# A Nanobody for Stage V Sporulation Protein S, Mutant by Mutant

Our target is the bacterial Stage V sporulation protein S.

Target sequence: MDVLKVSAKSSPNSVAGALAGVLRERGGAELQAIGAGALNQAVKAVAIARGFVAPSGVDLVCIPAFTDIQIDGEERTAIKLIVEPR

Starting nanobody, numbered sequentially along the chain: QVQLVESGGGLVQPGGSLRLSCAASGFITKYTVDNWVRQPPGKGLEWVSGIVVFSGIKTYADSVEGRFTIIRDNDKKMVYLQMTSLKTEDTAVYYCARYDFSYFDDDLDHEGQGTQVTVSS

The two are predicted to dock like this:
């Protein structure tokens, strides 16, 4: 599964564009966000991406979960958003 | 090495047209988006448009949709912003910026020095 890493400075529109591209190619994607600011951008990106893929007949769902990730050898807790067509 | 150099700004009248260019070389991935952002006088940065480098998906802010077109020439490694029906509200410094969502690190966001667009009677 392709993983998009979202930060608080990420443009939700840019993330949504990248997400739509991955969904077109792979049929599913994951967004990872650490902290509230990044999560806000990730959720907005999913909402925007629904509009980009709707003309193709795709309806997206988003499943949040906790995940542990490695950054510079340290384990961090993040939220992942599993995005897939319904 | 990612390098972004903007050009094409200038003074135009309301209703006019202008084409901004960005020489956008460097490493890309399937998660790379090339963007135009702008900073109006005395205000913060406002995202304008983006193009997903690999897929070609184009995105626009509501305020410019229908008037601006983002274009990428993969062979020349150029990104353009074709602006039409310009309004005084479009006056800003325009930057091209590359975001890559392979990393959490904000240091991977790259911006040029900007090009001034002034829309004035």
């Amino acid at each position: 599964m392709d993983v998009l890493k979202v930060s608080a400075k990420s443009s939700p529109n840019s993330v949504a564009g990248a997400l739509a591209g991955v969904l077109r190619e792979r049929g599913g994607a994951e967004l990872q966000a650490i902290g509230a600011g990044a999560l806000n951008q990730a959720v907005k990106a999913v909402a925007i991406a629904r509009g980009f893929v709707a003309p193709s007949g795709v309806d997206l769902v988003c499943i949040p979960a906790f995940t542990d990730i490695q950054i510079d050898g340290e384990e961090r807790t993040a939220i992942k958003l599993i995005v897939e067509p319904r | 090495q990612v390098q972004l150099v903007e050009s094409g700004g200038g003074l135009v009248q309301p209703g006019g047209s202008l084409r901004l260019s960005c020489a956008a070389s460097g490493f890309i991935t399937k998660y790379t988006v090339d963007n135009w952002v702008r900073q109006p006088p005395g205000k913060g940065l406002e995202w304008v448009s983006g193009i997903v480098v690999f897929s070609g998906i184009k995105t626009y802010a509501d305020s410019v949709e229908g008037r601006f077109t983002i274009i990428r020439d993969n062979d020349k490694k150029m990104v353009y912003l074709q602006m039409t029906s310009l309004k005084t509200e479009d006056t800003a410094v325009y930057y091209c910026a590359r975001y890559d969502f392979s990393y959490f690190d904000d240091d991977l966001d790259h911006e040029g020095q900007g090009t001034q667009v002034t829309v004035s009677s």

Every structure and every binding outcome here is computed, and none comes from a measurement.

## Beside target Gly17 and Lys5

We begin with V52S+S102D. The nanobody's Val52 rests against Gly17 and Ala18 in a target helix, while its Ser102 only grazes target Lys5.

The pair is predicted to be damaging, so the starting design remains the running best. The mutant has no reliable placement on the target, and we cannot tell from it which replacement is responsible.

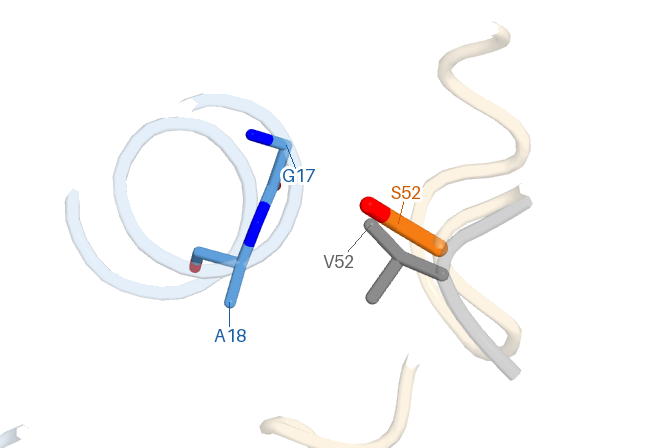
V52S beside target Gly17 and Ala18, with the old side chain in gray, the new one in orange and target residues in blue. These views use one predicted model apiece and draw its polar contacts as dashes; the text counts only contacts that most of the models share.

Next comes a single replacement, D106N. The nanobody's Asp106 has no lasting contact with the target.

This one is predicted to be tolerated. Asn106 forms hydrogen bonds with target Ser7, Ser10 and the backbone of Lys5. Why no gain? Perhaps these bonds merely replace ones that the same groups made with water. We keep the aspartate.

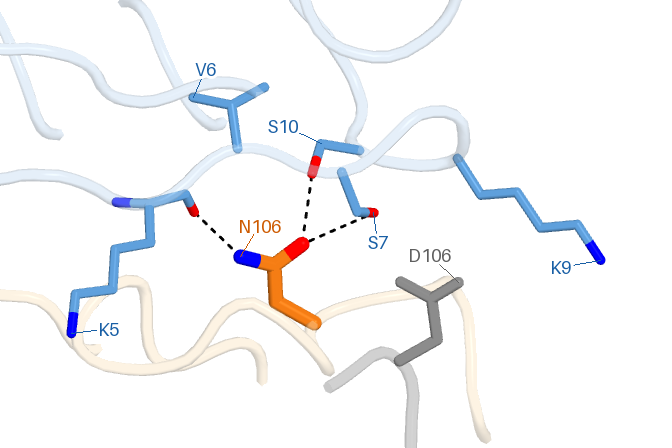
D106N with target Lys5, Ser7, Lys9 and Ser10.

Now consider S55N+F104L. In the nanobody, Ser55 just reaches target Gly21 and Arg24, while Phe104 lies among the target's strand residues Lys5, Val6, Gln32, Ile34, Ile69 and Ile71.

Binding is predicted to weaken sharply, and no convincing complex emerges. Leucine is hydrophobic too, but it probably cannot cover this patch as a broad ring does. Asn55 may share the blame.

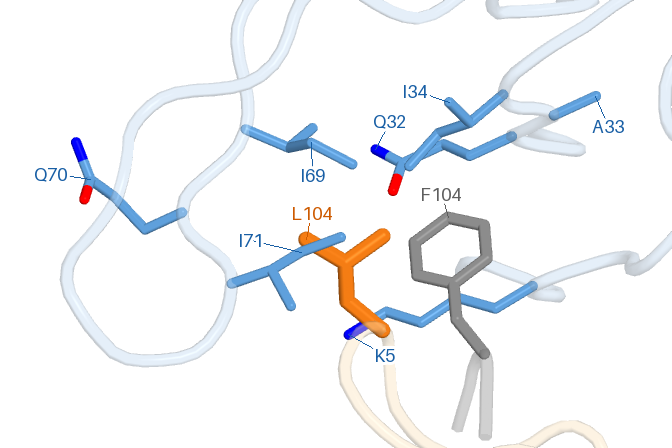
F104L laid onto the earlier design's pose, near target Lys5, Gln32, Ile34, Ile69 and Ile71.

With V52S+Y103Q we return to the valine lying against target Gly17 and Ala18, and also replace a tyrosine that skims target Lys5.

Predicted binding is essentially unchanged, as is the running best. Ser52 hydrogen-bonds to the backbone of target Gly17 and Ala18, and Gln103 stays peripheral. Elsewhere, the nanobody's Trp47 reaches target Ser11 and its Tyr31 loses target Val22. Since serine can be accommodated here, suspicion in our first mutant shifts toward S102D.

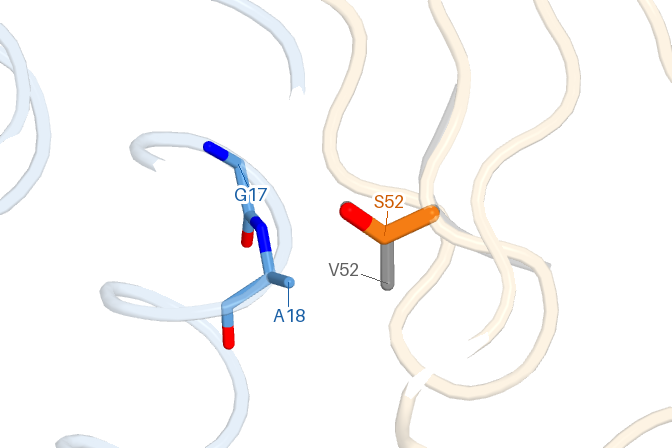
V52S next to target Gly17 and Ala18.

What about V52I alone? It adds one carbon to that same valine facing target Gly17 and Ala18.

The replacement is predicted to be severely damaging, leaving no trustworthy binding arrangement. Glycine and alanine let a neighbor come very close to the helix backbone, so there may be room for valine or serine but not for isoleucine.

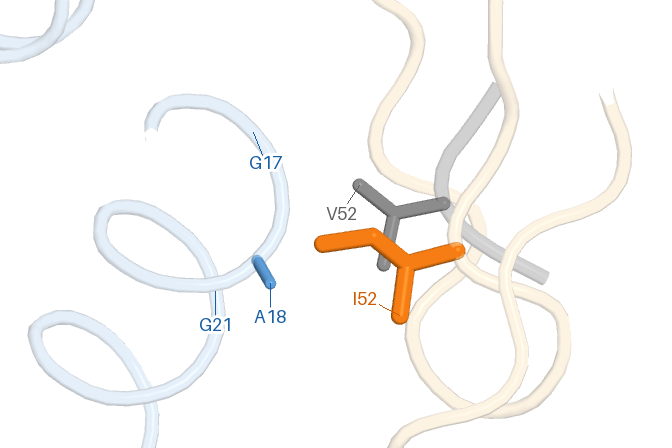
V52I with target Gly17, Ala18 and Gly21.

In F104Y+D106N we alter the ring that sits on the target's strands around Ile34, Ile69 and Ile71, along with the aspartate that has no stable partner.

The combination is predicted to be tolerated, and we leave it behind. Tyr104 keeps the old contacts except target Val6 and hydrogen-bonds to target Gln32. The nanobody's Ser102 gains a backbone hydrogen bond with target Lys5, while Asn106 this time holds on to nothing. Preserving the ring seems to be what counts.

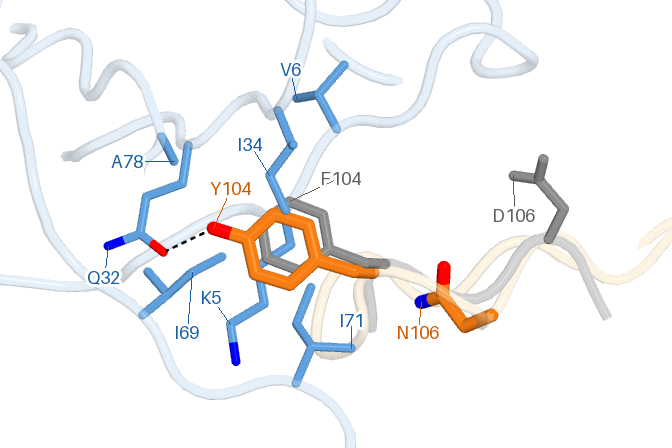
F104Y+D106N with target Lys5, Gln32, Ile34, Ile69 and Ile71.

## Near the target's N-terminus

Let us turn to Y31W+I57V. Tyr31 hydrogen-bonds to target Asp2 and leans on Asp2, Leu4 and Val22, while Ile57 touches target Ala20 and Arg24.

The predicted effect is neutral, so neither replacement is kept. Trp31 covers the same residues without the hydrogen bond, Val57 touches target Gly21 instead, and the nanobody's Trp47 picks up target Phe52. The bond to Asp2 looks dispensable.

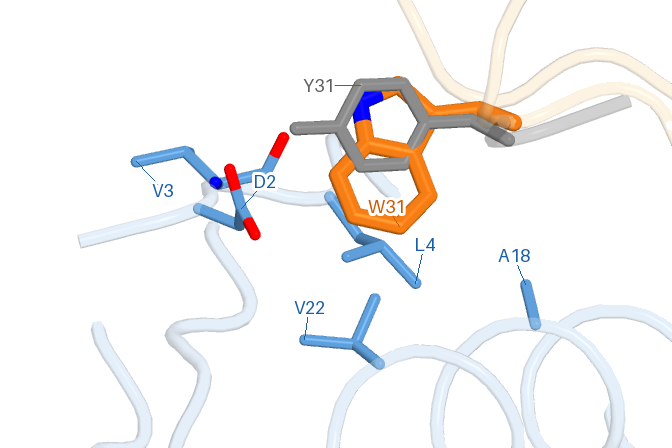
Y31W near target Asp2, Leu4 and Val22.

Then we have K30M+F104P. Lys30 forms a salt bridge with target Asp2, although it also lies near the positive target Arg26. Phe104 is our ring on the strands.

This mutant is predicted to weaken binding greatly and cannot be placed with confidence. Methionine cannot form the salt bridge, and proline removes the aromatic ring while constraining the backbone. Either change could matter.

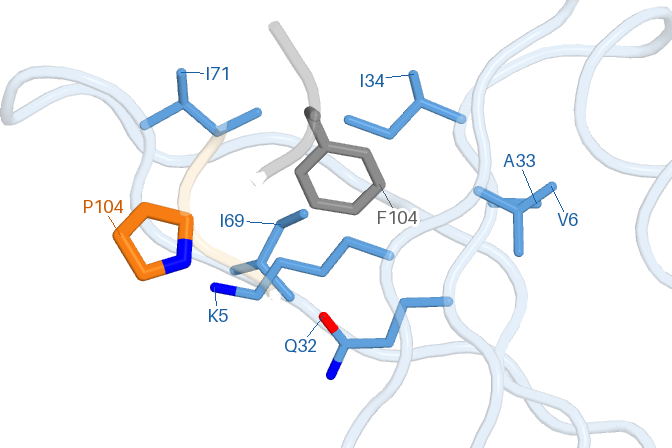
F104P laid onto the earlier design's pose, facing target Lys5, Gln32, Ile34, Ile69 and Ile71.

## Between target Ser14 and Leu4

Both replacements in V33T+F101H face target Ser14. Val33 touches it, and Phe101 contacts target Leu4, Ser14, Val15 and Ala18 while its backbone hydrogen-bonds to that of target Lys5.

The pair is predicted to be advantageous and becomes the running best. Thr33 and His101 each hydrogen-bond to target Ser14, which loses its bond to the nanobody's Asn35. His101 also preserves the backbone link and still lies against target Ser14 and Val15. Polar side chains of much the same shape plausibly suit the serine hydroxyl better, though this mutant cannot divide the credit.

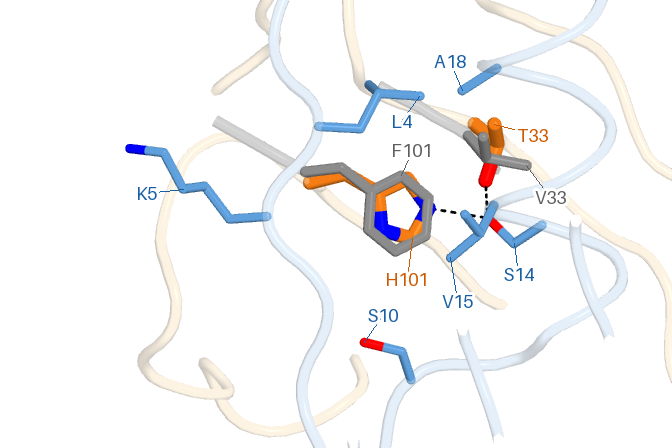
V33T+F101H with target Leu4, Lys5, Ser14, Val15 and Ala18.

On that background we test Y31L+F54K. Tyr31 still bonds to target Asp2 and touches target Leu4 and Val22, whereas Phe54 makes no persistent contact.

Binding is predicted to strengthen, and we carry both replacements forward. Yet Leu31 touches only target Leu4, and Lys54 finds no regular partner. The contacts do not explain the gain.

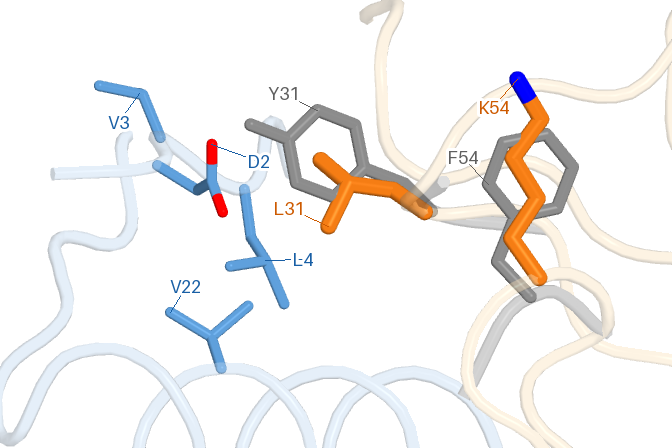
Y31L+F54K with target Asp2, Val3, Leu4 and Val22.

## Along the nanobody's CDR3 loop

Now take H101W+D109W. His101 hydrogen-bonds to target Ser14 and the Lys5 backbone, and Asp109 does not engage the target.

We get a large predicted loss of binding. Trp101 keeps the backbone bond and spreads over target Leu4, Ser10, Ser14, Val15 and Ala18. The nanobody's Trp47, Ile57 and Thr59 gain contacts too, while Trp109 stays unengaged. But positions 33 and 101 both lose their hydrogen bonds to target Ser14, and extra surface probably cannot make up for covering a hydroxyl while taking away its partners.

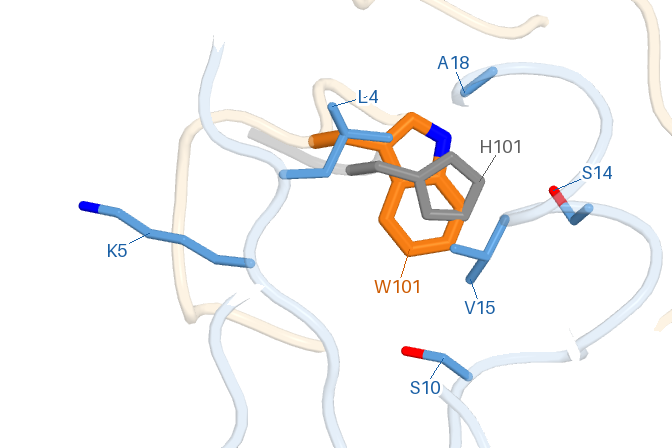
H101W among target Leu4, Lys5, Ser10, Ser14, Val15 and Ala18.

F104P+D109R replaces the ring on the target's strands and that same unengaged aspartate.

The mutant is predicted to be damaging. Pro104 reaches only target Lys5, and Arg109 makes no stable contact. The nanobody's Asn35 regains its bond to target Ser14 and His101 adds target Leu4 and Ala18, but this apparently does not repay uncovering the target's isoleucines.

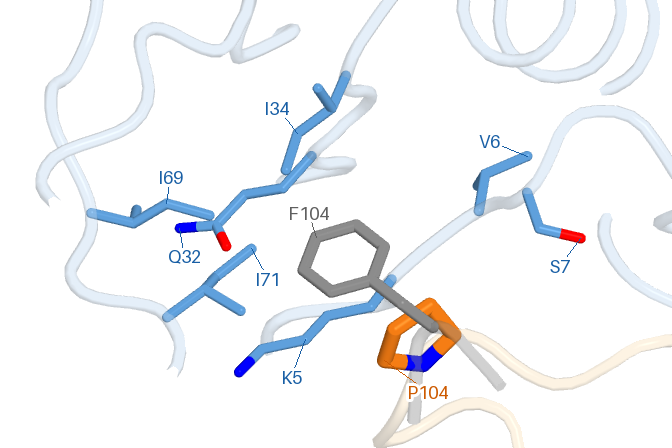
F104P with target Lys5, Val6, Gln32, Ile34, Ile69 and Ile71.

What would you expect from L108N? Leu108 has no consistent contact with the target.

It is predicted to strengthen binding, and it joins the running best. Asn108 has no such contact either, while the nanobody's Phe104 loses target Val6 and its Asp106 loses target Lys9. A polar residue might suit the loop's shape or exposure, but the contacts offer no explanation.

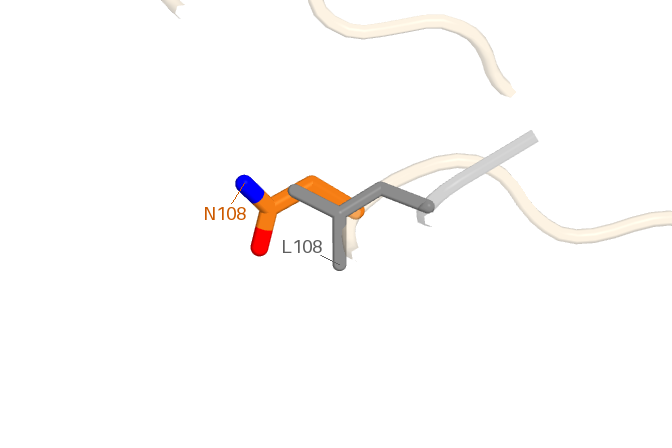
L108N, with no target residue close enough to be drawn.

We move to Y99D. The nanobody's Tyr99 lies against target Ser11 and Ser14.

Weaker binding is predicted, so the tyrosine stays. Asp99 hardly reaches target Ser14, although once again Asn35 bonds to that serine and His101 gains target Leu4 and Ala18. Aspartate is probably too short to cover this surface, and its charge may be costly to shield from water.

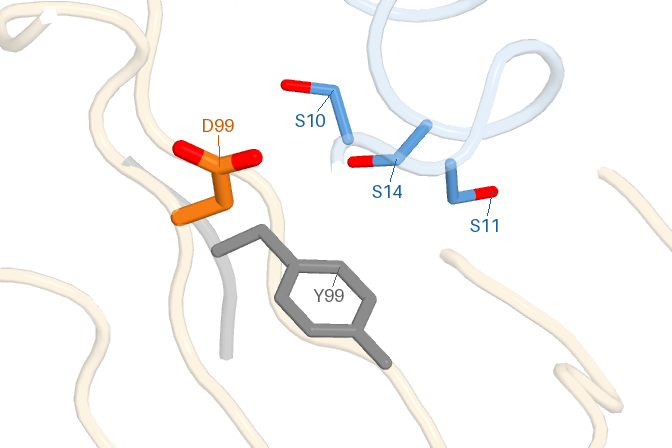
Y99D beside target Ser10, Ser11 and Ser14.

H101E+F104L changes the histidine bonded to target Ser14, together with the ring that touches target Lys5, Gln32, Ile34, Ile69 and Ile71.

This is predicted to be highly damaging, with no dependable complex to inspect. Both mutants carrying Leu104 fare this way, which fits a need for the ring, though a negative charge at position 101 could do its own harm.

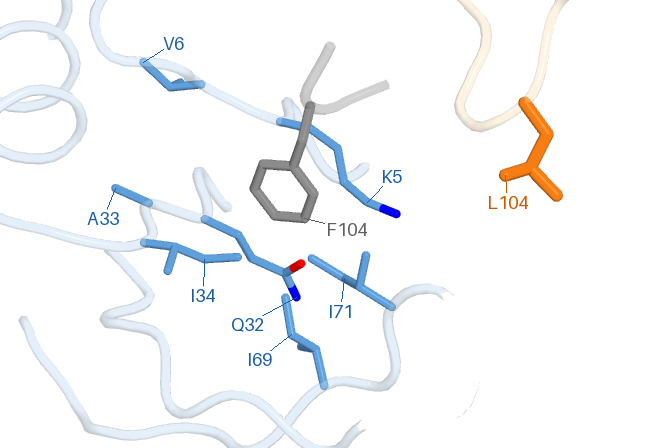
F104L laid onto the earlier design's pose, among target Lys5, Gln32, Ile34, Ile69 and Ile71.

## Facing the target's helices

T33V restores a starting residue. Thr33 hydrogen-bonds to target Ser14, and valine has a methyl where threonine has its hydroxyl.

The reversal is predicted to weaken binding greatly. Val33 touches target Ser14 and Ala18 but cannot supply the hydrogen bond. Meanwhile, the nanobody's Val52 gains target Gly17 and its Trp47 loses target Phe52. Here position 33 is isolated: threonine matters, at least alongside His101, most likely through its hydroxyl.

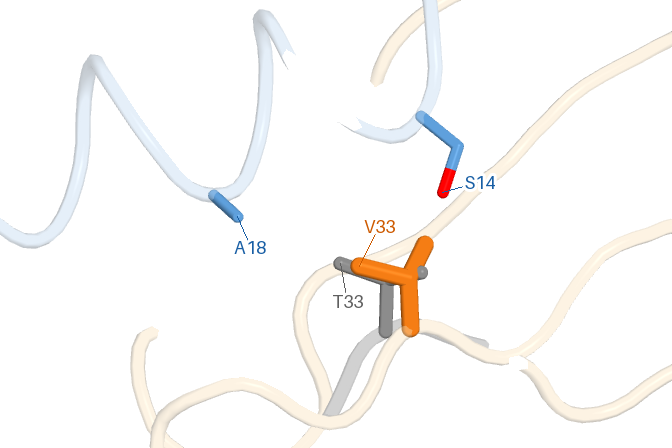
T33V with target Ser14 and Ala18.

In T59P+S102R, we replace a threonine resting on target Phe52 and the serine that brushes target Lys5.

The pair is predicted to be damaging and is not kept. Pro59 touches target Asn13 and Phe52, and Arg102 remains marginal. Among other shifts, the nanobody's Lys30 gains a salt bridge to target Glu25, while Ile57 loses target Gly21 and Tyr99 loses target Ser14. Proline may distort its strand, or position 102 may prefer a small neutral residue, since the mutant with aspartate there also suffers.

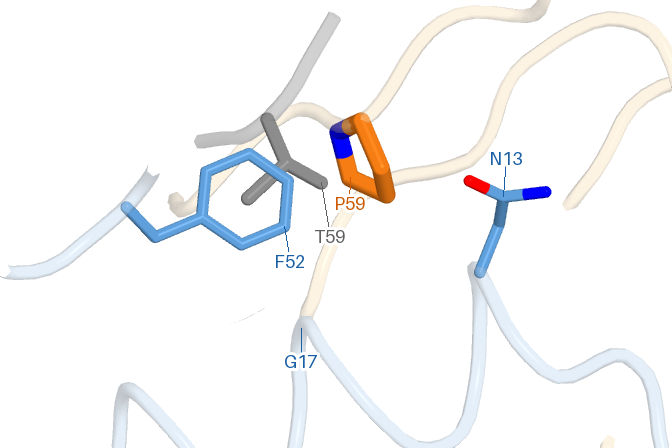
T59P near target Asn13, Gly17 and Phe52.

## The whole interface

The best design overall is Y31L+V33T+F54K+F101H+L108N. It is predicted to bind far better than the start, although its modelled interface is only moderately confident.

Final sequence: QVQLVESGGGLVQPGGSLRLSCAASGFITKLTTDNWVRQPPGKGLEWVSGIVVKSGIKTYADSVEGRFTIIRDNDKKMVYLQMTSLKTEDTAVYYCARYDHSYFDDDNDHEGQGTQVTVSS

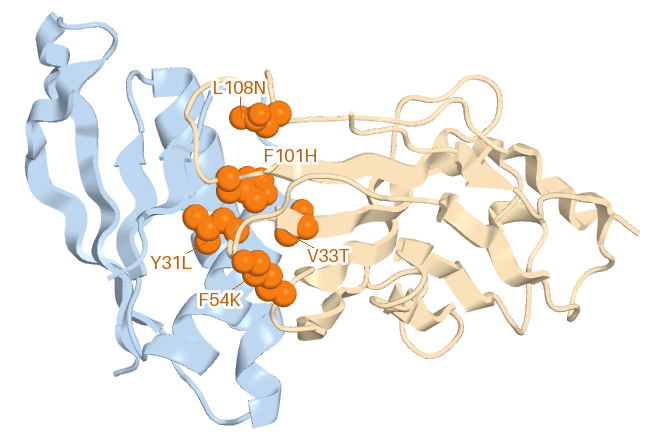
The whole final complex, with the target in pale blue, the nanobody in pale orange and the side chains that differ from the start as orange spheres.

So what does this target want? The predictions favor compact hydrogen-bonding partners for target Ser14, here Thr33 and His101, with Tyr99 alongside and the backbone of position 101 paired with target Lys5. They also favor an aromatic ring at nanobody position 104, phenylalanine or tyrosine, over target Ile34, Ile69 and Ile71.

Around this core, the nanobody's Lys30 pairs with target Asp2, Leu31 meets target Leu4, and Trp47, Ile57 and Thr59 lie against the target's helices. Asn108 is favored for reasons we cannot see in the contacts, as is the combination of Leu31 and Lys54.

As for what to avoid in the nanobody, the predictions argue directly against isoleucine at 52, aspartate at 99 and, alongside His101, valine at 33. With less certainty, because these come only in pairs, they discourage tryptophan or glutamate at 101, a charge at 102, proline at 59, and leucine or proline at 104.